Student: An aspartate in an acidic loop, ringed by antibody arginines, marks this site on a TF-B3 domain-containing protein from Prunus. The binder is an antibody Fv.

The target is: MVDFALPEDLKMKIVELVGSNVKPTLVRDLTFCEHDFGNRLVLVLPESLSGVPINLKKKQSLTVRMIGPSLNVFDMTLSRSADGGHVLKDWNSVMQIEDFEEGDTVYLWSFKDPGDILWFVMHA

The starting design is: VH: QVQLVQSGAEVKKPGASVKVSCKAFGYTFTYQPIHWVRQAPGQGLEWVGWIRPKRGRARYAQKFQGRVTMTRDTSISTAYMELSRLRSDDTAVYYCARFPNYYNSISFLYWGQGTMVTVSS VL: DIQMTQSPSSVSASVGDRVTIACQASQSIGDFLNWYQQRPGKAPQLLIYKASTLHSGVPSRFSGSGSGTDFTLTINSLQPEDFATYYCQQNGGRDLTFGGGTKLEIK

Folding the sequences together gives this model.
């Protein structure tokens, strides 16, 4: 297993926003593709790996937050796909602010804050 | 405080080039795109394009393709817009502008003071 | 390119009047529509973002509505300081575009 750590500026931003008692867990790495992010991103959220159980029912959605590499915070929608996975939506603001390029390796992390709000962290 | 400070007014002849600067203060320059917007006297606002300072990637409005170049110098937190083959209808105030850093707000909250570029014979 | 058609191009009204400015996009932009106020000789100032959200410090007499292609800025109880030019701007496409502007003149 390759040991990936969050960049220090993102760690500091998390502490600023929600405190030091959270442990972000790597959800996945992926190759940035403008088509995928411009439409929707399908996630498989493993229970044990993320430490963040998601119990959305069909047609339900959840507002989540995401921190990008530029330390901006985005409100995103997480919903249940018909095929049993989860879909992260509302990428327009992320695509207009964050400097991702086709083919970049991108890392997605998750955690819950003390108020039980689900967060994602994304960096390249 | 976020602040964008632009270079001073320019007078140019048709066919020349102009390069306008926009120095950023109060935030990490590489974290936000810089947009350029112009306004001819008595006319409306017109988007010229943006530059993302981290890698220097830029996108230009179709009207300006081939005549505009946007660059930056990250060591002095400064963005540049250069417009070539100037014509009299390029006479305008040129603004740099930036989005805020919060909650899906993709709107021009911060503006430079504007740079008047006059193109005359 | 998404074209923004703003109407009217100018309007004269009295203090206390209700003024409505329309903006139409050539294709759907969801709610990615901003409104700006510009006084003569000044840079534009943000009034409303995401079609209907008032920017902090903007008086409550301003309101925005609409989604998709048809948007409206409303000024209730017009004040003398509202004399300015107003612009809509879309941020739903890859390129950004502004409406042609509406000059508000107070009688």
């Amino acid at each position: 297993m390759v040991d990936f750590a969050l960049p220090e500026d993102l760690k500091m931003k998390i502490v600023e926003l929600v405190g030091s008692n959270v442990k972000p867990t790597l959800v996945r790495d992926l190759t940035f593709c403008e088509h995928d992010f411009g439409n929707r991103l399908v996630l498989v959220l493993p229970e044990s790996l993320s430490g963040v159980p998601i119990n959305l029912k069909k047609k339900q959605s959840l507002t989540v937050r995401m921190i990008g590499p530029s330390l901006n915070v985005f409100d995103m929608t997480l919903s249940r796909s018909a095929d049993g996975g989860h879909v992260l939506k509302d990428w327009n603001s992320v695509m207009q602010i964050e400097d991702f390029e086709e083919g970049d390796t991108v890392y997605l992390w998750s955690f819950k804050d003390p108020g039980d709000i689900l967060w994602f962290v994304m960096h390249a | 405080q976020v602040q964008l400070v632009q270079s001073g007014a320019e007078v140019k002849k048709p066919g020349a080039s102009v390069k306008v600067s926009c120095k950023a203060f109060g935030y990490t320059f590489t974290y936000q795109p810089i947009h350029w917007v112009r306004q001819a006297p008595g006319q409306g606002l017109e988007w010229v394009g943006w530059i993302r300072p981290k890698r220097g990637r830029a996108r230009y409005a179709q009207k300006f393709q081939g005549r505009v170049t946007m660059t930056r110098d990250t060591s002095i937190s400064t963005a540049y817009m250069e417009l070539s083959r100037l014509r009299s209808d390029d006479t305008a105030v040129y603004y740099c502008a930036r989005f805020p850093n919060y909650y899906n707000s993709i709107s021009f909250l911060y503006w430079g003071q504007g740079t008047m570029v006059t193109v005359s014979s | 390119d998404i074209q923004m058609t703003q109407s009217p191009s100018s309007v004269s009204a009295s203090v206390g009047d209700r003024v409505t400015i329309a903006c139409q996009a050539s294709q759907s932009i969801g709610d990615f529509l901003n409104w700006y106020q510009q006084r003569p000789g000044k840079a534009p100032q943000l009034l409303i973002y995401k079609a209907s959200t008032l920017h902090s410090g903007v008086p409550s007499r301003f309101s925005g509505s609409g989604s998709g292609t048809d948007f409206t800025l409303t000024i209730n109880s017009l004040q003398p300081e509202d004399f300015a030019t107003y612009y809509c701007q879309q941020n739903g496409g890859r390129d950004l575009t502004f409406g042609g502007g509406t000059k508000l003149e107070i009688k």

How should I read the results?

Tutor: The structures are computed, so every effect on binding is a prediction rather than a measurement. Numbering is sequential along each chain. Binder residues are labelled heavy or light, and the incumbent is the best design so far.

Student: The first variant has leucine in place of heavy Tyr31, tryptophan in place of heavy Pro33 and asparagine in place of heavy Arg52. On the target, the tyrosine rests against Ser70 and Leu71, the proline meets Ile97, and the arginine touches Asp99 while hydrogen-bonding to the backbone of Met95, Gln96 and Glu98. Would adopting it improve our hit?

Tutor: No, it is a large predicted setback, with no reliable pose. Tryptophan may crowd the proline's space, but the substitutions cannot be judged separately.

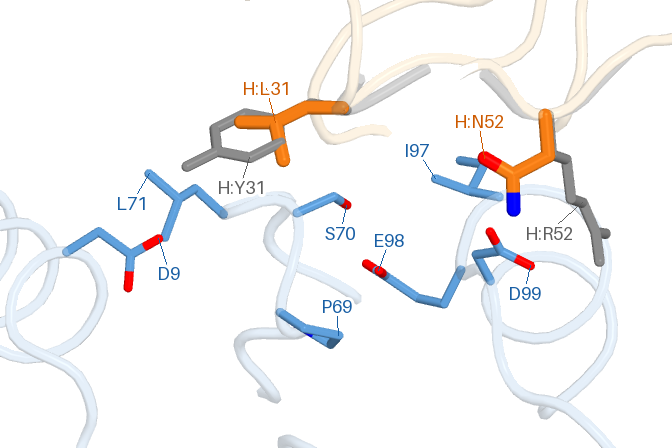
Leucine in place of heavy Tyr31 and asparagine in place of heavy Arg52 are overlaid on the incumbent's pose, with old side chains gray, new ones orange and target residues, including Leu71 and Asp99, blue. The close-ups each come from a single predicted structure, whose polar contacts are dashed; the text counts only contacts that most of the models share.

Student: Next come tyrosine in place of heavy Arg55, glutamine in place of heavy Asn104 and histidine in place of light Arg94. The heavy arginine pairs with target Glu101 and Asp104, the asparagine bonds to target Asp75's backbone, and the light arginine pairs with target Glu34. Is my colleague right to expect poorer binding?

Tutor: Yes, far poorer in the prediction. The pose is uncertain, but removing positive charge probably costs salt bridges on this acidic surface.

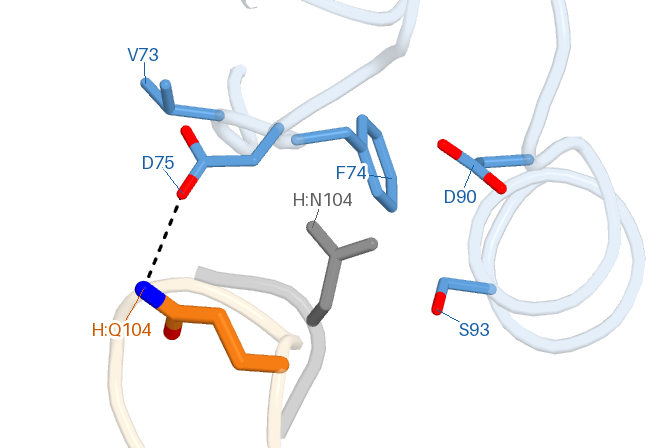
Glutamine in place of heavy Asn104 appears with target Asp75 and Ser93.

Student: Take histidine in place of heavy Arg55, methionine in place of heavy Asn104 and serine in place of heavy Ile106, which lies against target Ser93 and Gln96. Is that tighter or looser than the incumbent?

Tutor: Much looser, as modelled, and its contacts are unresolved. Histidine is shorter than arginine and mostly neutral, methionine lacks the amide, and serine offers little packing surface; any of these could matter.

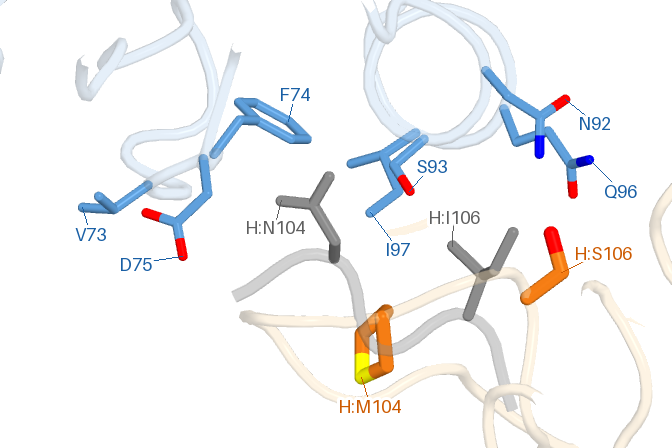
Serine in place of heavy Ile106 and methionine in place of heavy Asn104 are overlaid on the incumbent's pose near target Asp75, Ser93 and Gln96.

Student: Suppose we put tyrosine in place of heavy Gln32, tryptophan in place of heavy Pro33 and leucine in place of heavy Asn101. The glutamine hydrogen-bonds to target Asn72, which the asparagine only grazes. Would that swap be an improvement?

Tutor: No, a severe setback is predicted, without a dependable pose. Tryptophan at heavy 33 again suggests crowding, though it is never tested alone.

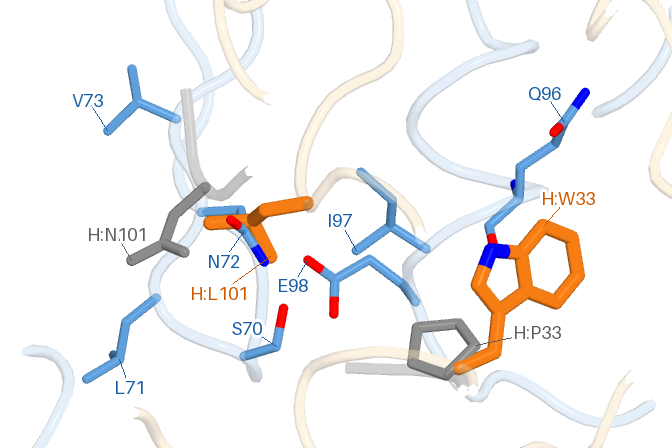
Tryptophan in place of heavy Pro33 and leucine in place of heavy Asn101 are overlaid on the incumbent's pose near target Asn72 and Ile97.

Student: What about leucine in place of heavy Arg52 and isoleucine in place of heavy Arg57, which forms a salt bridge with target Asp99? My colleague suspects weaker binding. Do you agree?

Tutor: Yes, computed binding is far weaker. No clear pose emerges, but hydrocarbon side chains plausibly leave the loop's carboxylates and carbonyls without partners.

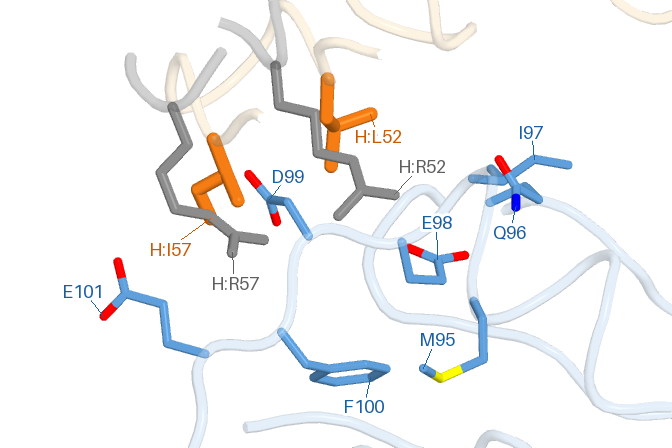
Leucine in place of heavy Arg52 and isoleucine in place of heavy Arg57 appear with target Glu98, Asp99 and Glu101.

Student: Consider asparagine in place of heavy Tyr31, beside target Leu71, and phenylalanine in place of heavy Ile106, beside target Ser93 and Gln96. Tighter or looser?

Tutor: Far looser, by prediction, with no trustworthy placement. A rigid ring may not fit where isoleucine meets the target helix.

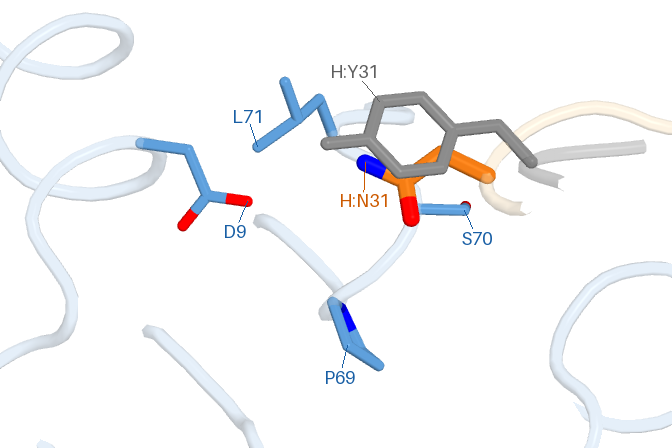
Asparagine in place of heavy Tyr31 appears with target Ser70 and Leu71.

Student: Another variant has glutamate in place of heavy Arg52, histidine in place of light Phe32 and glycine in place of light Asn91. The phenylalanine touches target Asn92, and the asparagine hydrogen-bonds to target Gln96. Would switching help?

Tutor: No, the model indicates a major setback and cannot settle on a pose. The acidic loop may repel glutamate, and the light chain substitutions could add to the cost.

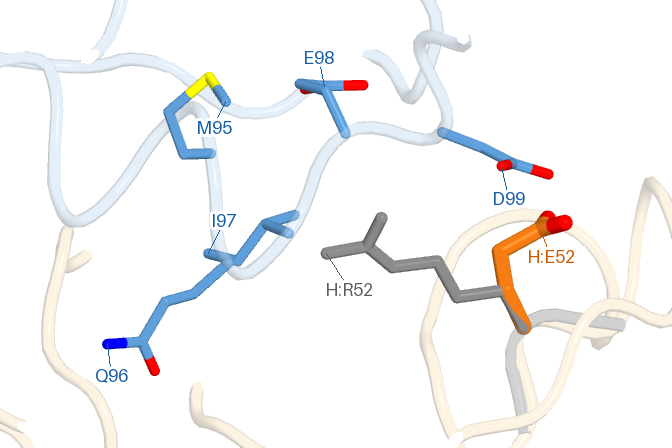
Glutamate in place of heavy Arg52 is overlaid on the incumbent's pose near target Glu98 and Asp99.

Student: Now take tryptophan in place of heavy Tyr31, asparagine in place of heavy Arg55 and isoleucine in place of heavy Tyr103, which leans on target Val73 and bonds to it backbone to backbone. Is binding poorer, as my colleague thinks?

Tutor: Yes, it is expected to be much poorer. Losing the arginine's salt bridges is a plausible cause, though there is no firm structure to confirm it.

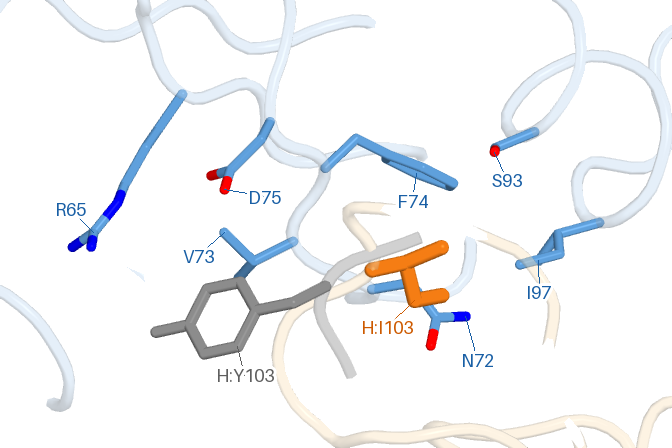
Isoleucine in place of heavy Tyr103 appears with target Val73 and Asp75.

Student: With phenylalanine in place of both heavy Tyr31 and heavy Ile106, which touch target Leu71 and Gln96 respectively, is binding tighter or looser?

Tutor: Much looser in the model, with the pose undetermined. Heavy 31 loses only a hydroxyl, so I suspect the ring at heavy 106, although nothing isolates it.

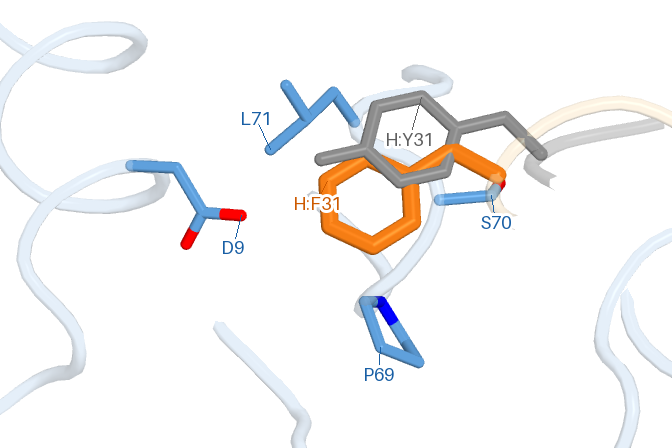
Phenylalanine in place of heavy Tyr31 appears with target Ser70 and Leu71.

Student: Next are arginine in place of heavy Tyr103, aspartate in place of heavy Asn104 and leucine in place of light Asn91. The originals bond to target Val73, Asp75 and Gln96, respectively. Would this improve on the incumbent?

Tutor: No, it is a predicted setback, though milder than those before. The geometry is unclear, but aspartate's side chain cannot donate asparagine's hydrogen bond and may repel target Asp75.

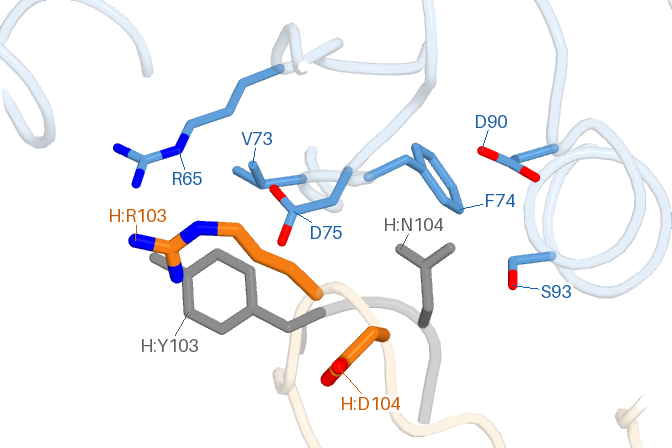
Arginine in place of heavy Tyr103 and aspartate in place of heavy Asn104 appear with target Val73, Asp75 and Ser93.

Student: Consider lysine in place of heavy Tyr31, by target Leu71, and isoleucine in place of heavy Arg52, by target Asp99. My colleague expects weaker binding. What is your opinion?

Tutor: The prediction agrees, by a wide margin, and offers no credible pose. Like leucine, isoleucine at heavy 52 has no polar group for the loop, which may contribute.

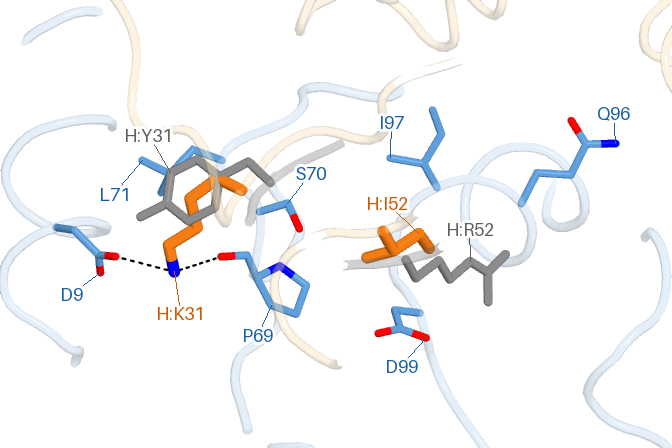
Lysine in place of heavy Tyr31 and isoleucine in place of heavy Arg52 appear with target Leu71 and Asp99.

Student: How about serine in place of heavy Pro33, which meets target Ile97, and alanine in place of heavy Arg57, the partner of target Asp99? Tighter or looser?

Tutor: Plainly looser, as computed. New contacts cannot be assigned, but the variant presumably gives up a salt bridge and some nonpolar packing.

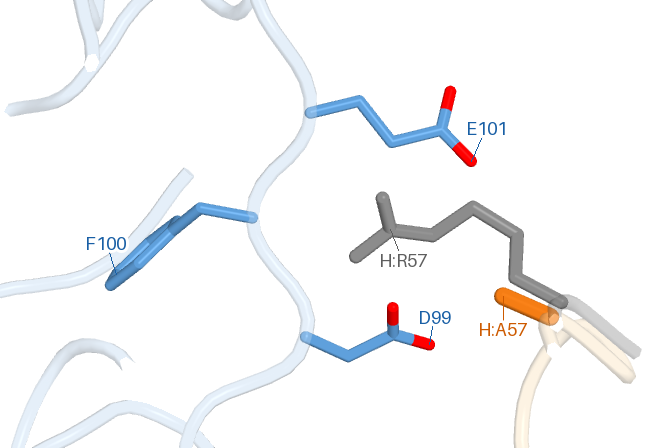
Alanine in place of heavy Arg57 appears with target Asp99 and Glu101.

Student: Take lysine in place of heavy Phe99, which brushes target Gln96 and Ile97, and arginine in place of heavy Asn104, which contacts target Asp75 and Ser93. Would that trade improve our hit?

Tutor: No, it is a large modelled setback with no convincing pose. Long, charged side chains may be hard to accommodate here, even on an acidic target.

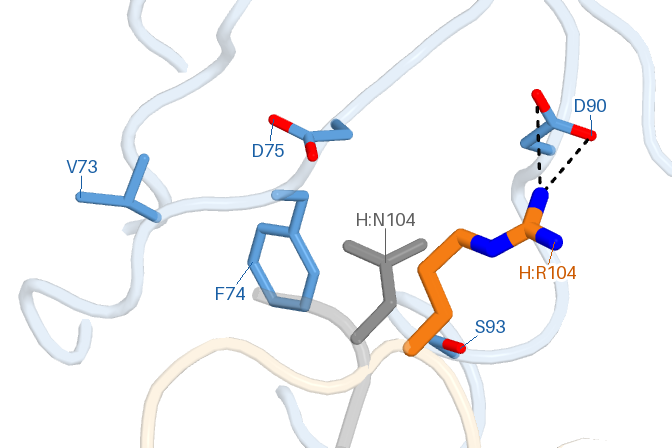
Arginine in place of heavy Asn104 appears with target Asp75, Asp90 and Ser93.

Student: Suppose we use asparagine in place of heavy Arg55 and lysine in place of heavy Arg57, both now engaging the target's acidic loop. Is my colleague correct that it binds more poorly?

Tutor: Yes, predicted binding falls sharply, and the pose is in doubt. Lysine keeps its position's charge, so the cause may be lost charge at heavy 55, lost guanidinium hydrogen bonding at heavy 57, or both.

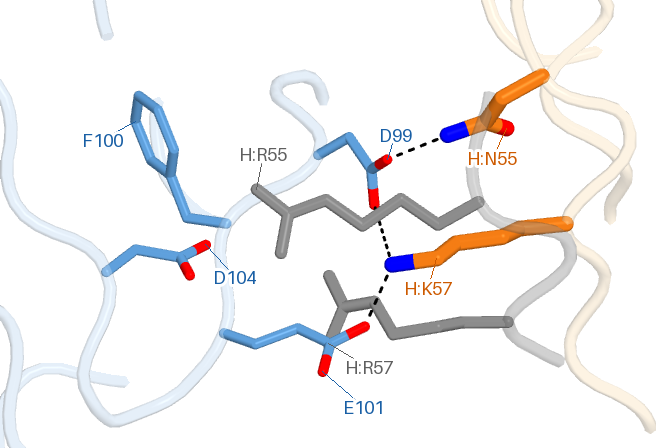
Lysine in place of heavy Arg57 and asparagine in place of heavy Arg55 appear with target Asp99, Glu101 and Asp104.

Student: Now consider serine in place of heavy Tyr31, next to target Ser70 and Leu71, and tyrosine in place of light Leu96, which has no lasting target contact. Tighter or looser?

Tutor: Neither; predicted affinity is about the same, so the starting design remains the incumbent. Heavy Ser31 bonds through its backbone to target Asn72, while light Tyr96 touches and hydrogen-bonds to target Gln96. However, light Asn91 loses a hydrogen bond to that glutamine, and heavy Tyr103 and heavy Asn104 stop resting on target Val73 and Ser93. The gains and losses seem to cancel.

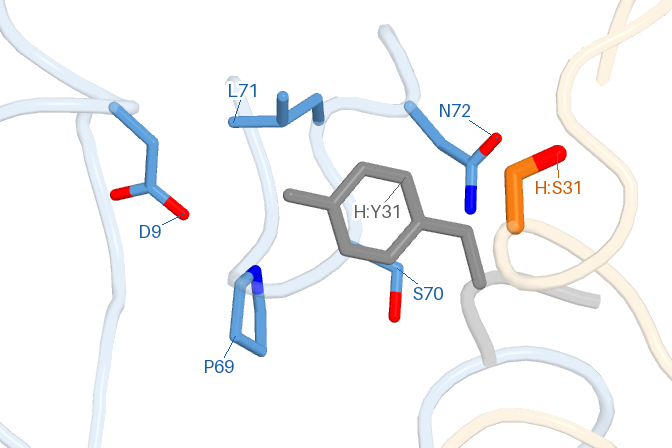
Serine in place of heavy Tyr31 appears with target Leu71 and Asn72.

Student: Another variant has asparagine in place of heavy Arg52, proline in place of heavy Tyr103 and aspartate in place of light Gly30. The arginine bonds to the target backbone around Gln96, the tyrosine holds target Val73, and the glycine has no regular partner. Would adopting it improve our hit?

Tutor: Yes, it is a large predicted improvement and becomes the incumbent. Heavy Asn52 touches and hydrogen-bonds to target Asp99. Heavy Pro103 only skims target Val73 and Asp75, as light Asp30 does target Asn39. The pose shifts: heavy Trp50 settles against target Asp99, and heavy Lys54 gains a salt bridge to target Asp9 and a bond to target Pro69's backbone. Heavy Arg55 loses its bond to target Asp99's backbone, and light Asn91 loses one to target Gln96.

A shorter polar side chain and a stiffer loop may permit the new seating. Yet heavy Asn52 also occurs in the first variant, so context matters, and no single substitution earns the credit.

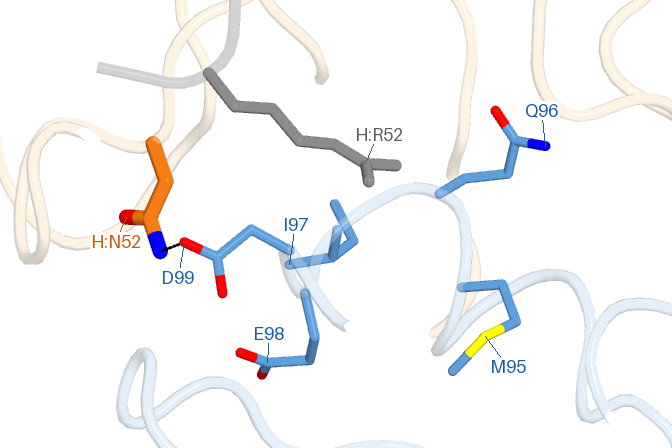
Asparagine in place of heavy Arg52 appears with target Gln96, Glu98 and Asp99.

Student: On that incumbent, take serine in place of heavy Tyr31 and threonine in place of light Gly93. The tyrosine now touches target Leu71 and bonds through its backbone to target Asn72, while the glycine's backbone bonds to target Gln96. Is binding poorer, as my colleague thinks?

Tutor: No, it is predicted to bind more strongly, and both substitutions are kept. The backbone bonds persist and the packing against target Leu71 goes, so the contacts do not explain the gain.

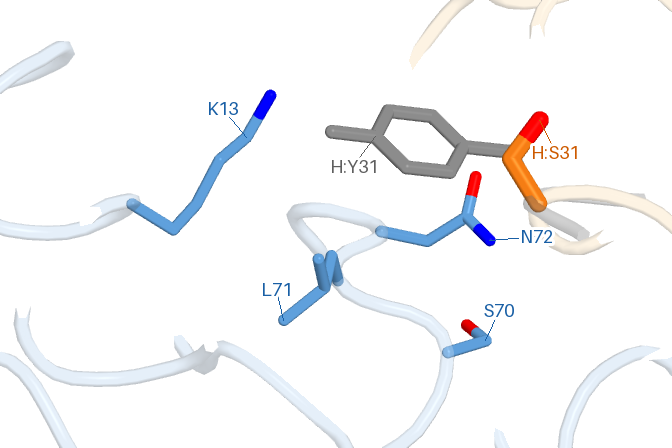
Serine in place of heavy Tyr31 appears with target Ser70, Leu71 and Asn72.

Student: Which design is best overall?

Tutor: This one, predicted to be far better than the start, with a confidently modelled interface. It carries heavy Ser31, Asn52 and Pro103, plus light Asp30 and Thr93.

Its sequence is: VH: QVQLVQSGAEVKKPGASVKVSCKAFGYTFTSQPIHWVRQAPGQGLEWVGWINPKRGRARYAQKFQGRVTMTRDTSISTAYMELSRLRSDDTAVYYCARFPNYPNSISFLYWGQGTMVTVSS VL: DIQMTQSPSSVSASVGDRVTIACQASQSIDDFLNWYQQRPGKAPQLLIYKASTLHSGVPSRFSGSGSGTDFTLTINSLQPEDFATYYCQQNGTRDLTFGGGTKLEIK

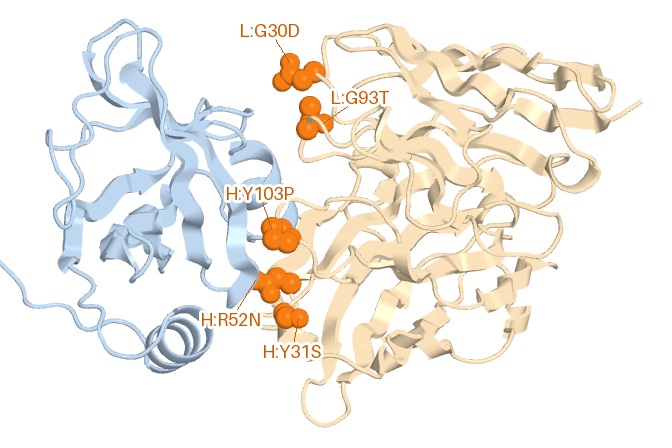
The whole final complex shows the target in pale blue and the binder in pale orange, with side chains that differ from the start as orange spheres.

Student: What does this target want from a binder?

Tutor: The predictions favor positive side chains facing its carboxylates. In the final pose, heavy Lys54, Arg55, Arg57 and Arg59 pair with target Asp9, Asp99, Asp104 and Glu101, respectively, and light Arg94 also reaches that glutamate. Aromatic heavy Trp50 and short, polar heavy Asn52 sit against target Asp99.

Along the target helix, they favor nonpolar packing from heavy Pro33, Phe99 and Ile106 and light Phe32. Amides at heavy 32 and 104 bond to target Asn72 and the backbone of target Asp75. Heavy 31 and light 91 and 93 bond through their backbones, with compact polar side chains.

They disfavor variants that remove heavy Arg55 or Arg57, replace heavy Asn104, put large rings at heavy 33 or 106, or make heavy 52 hydrophobic or acidic. Each caution is an inference, since every substitution comes with others.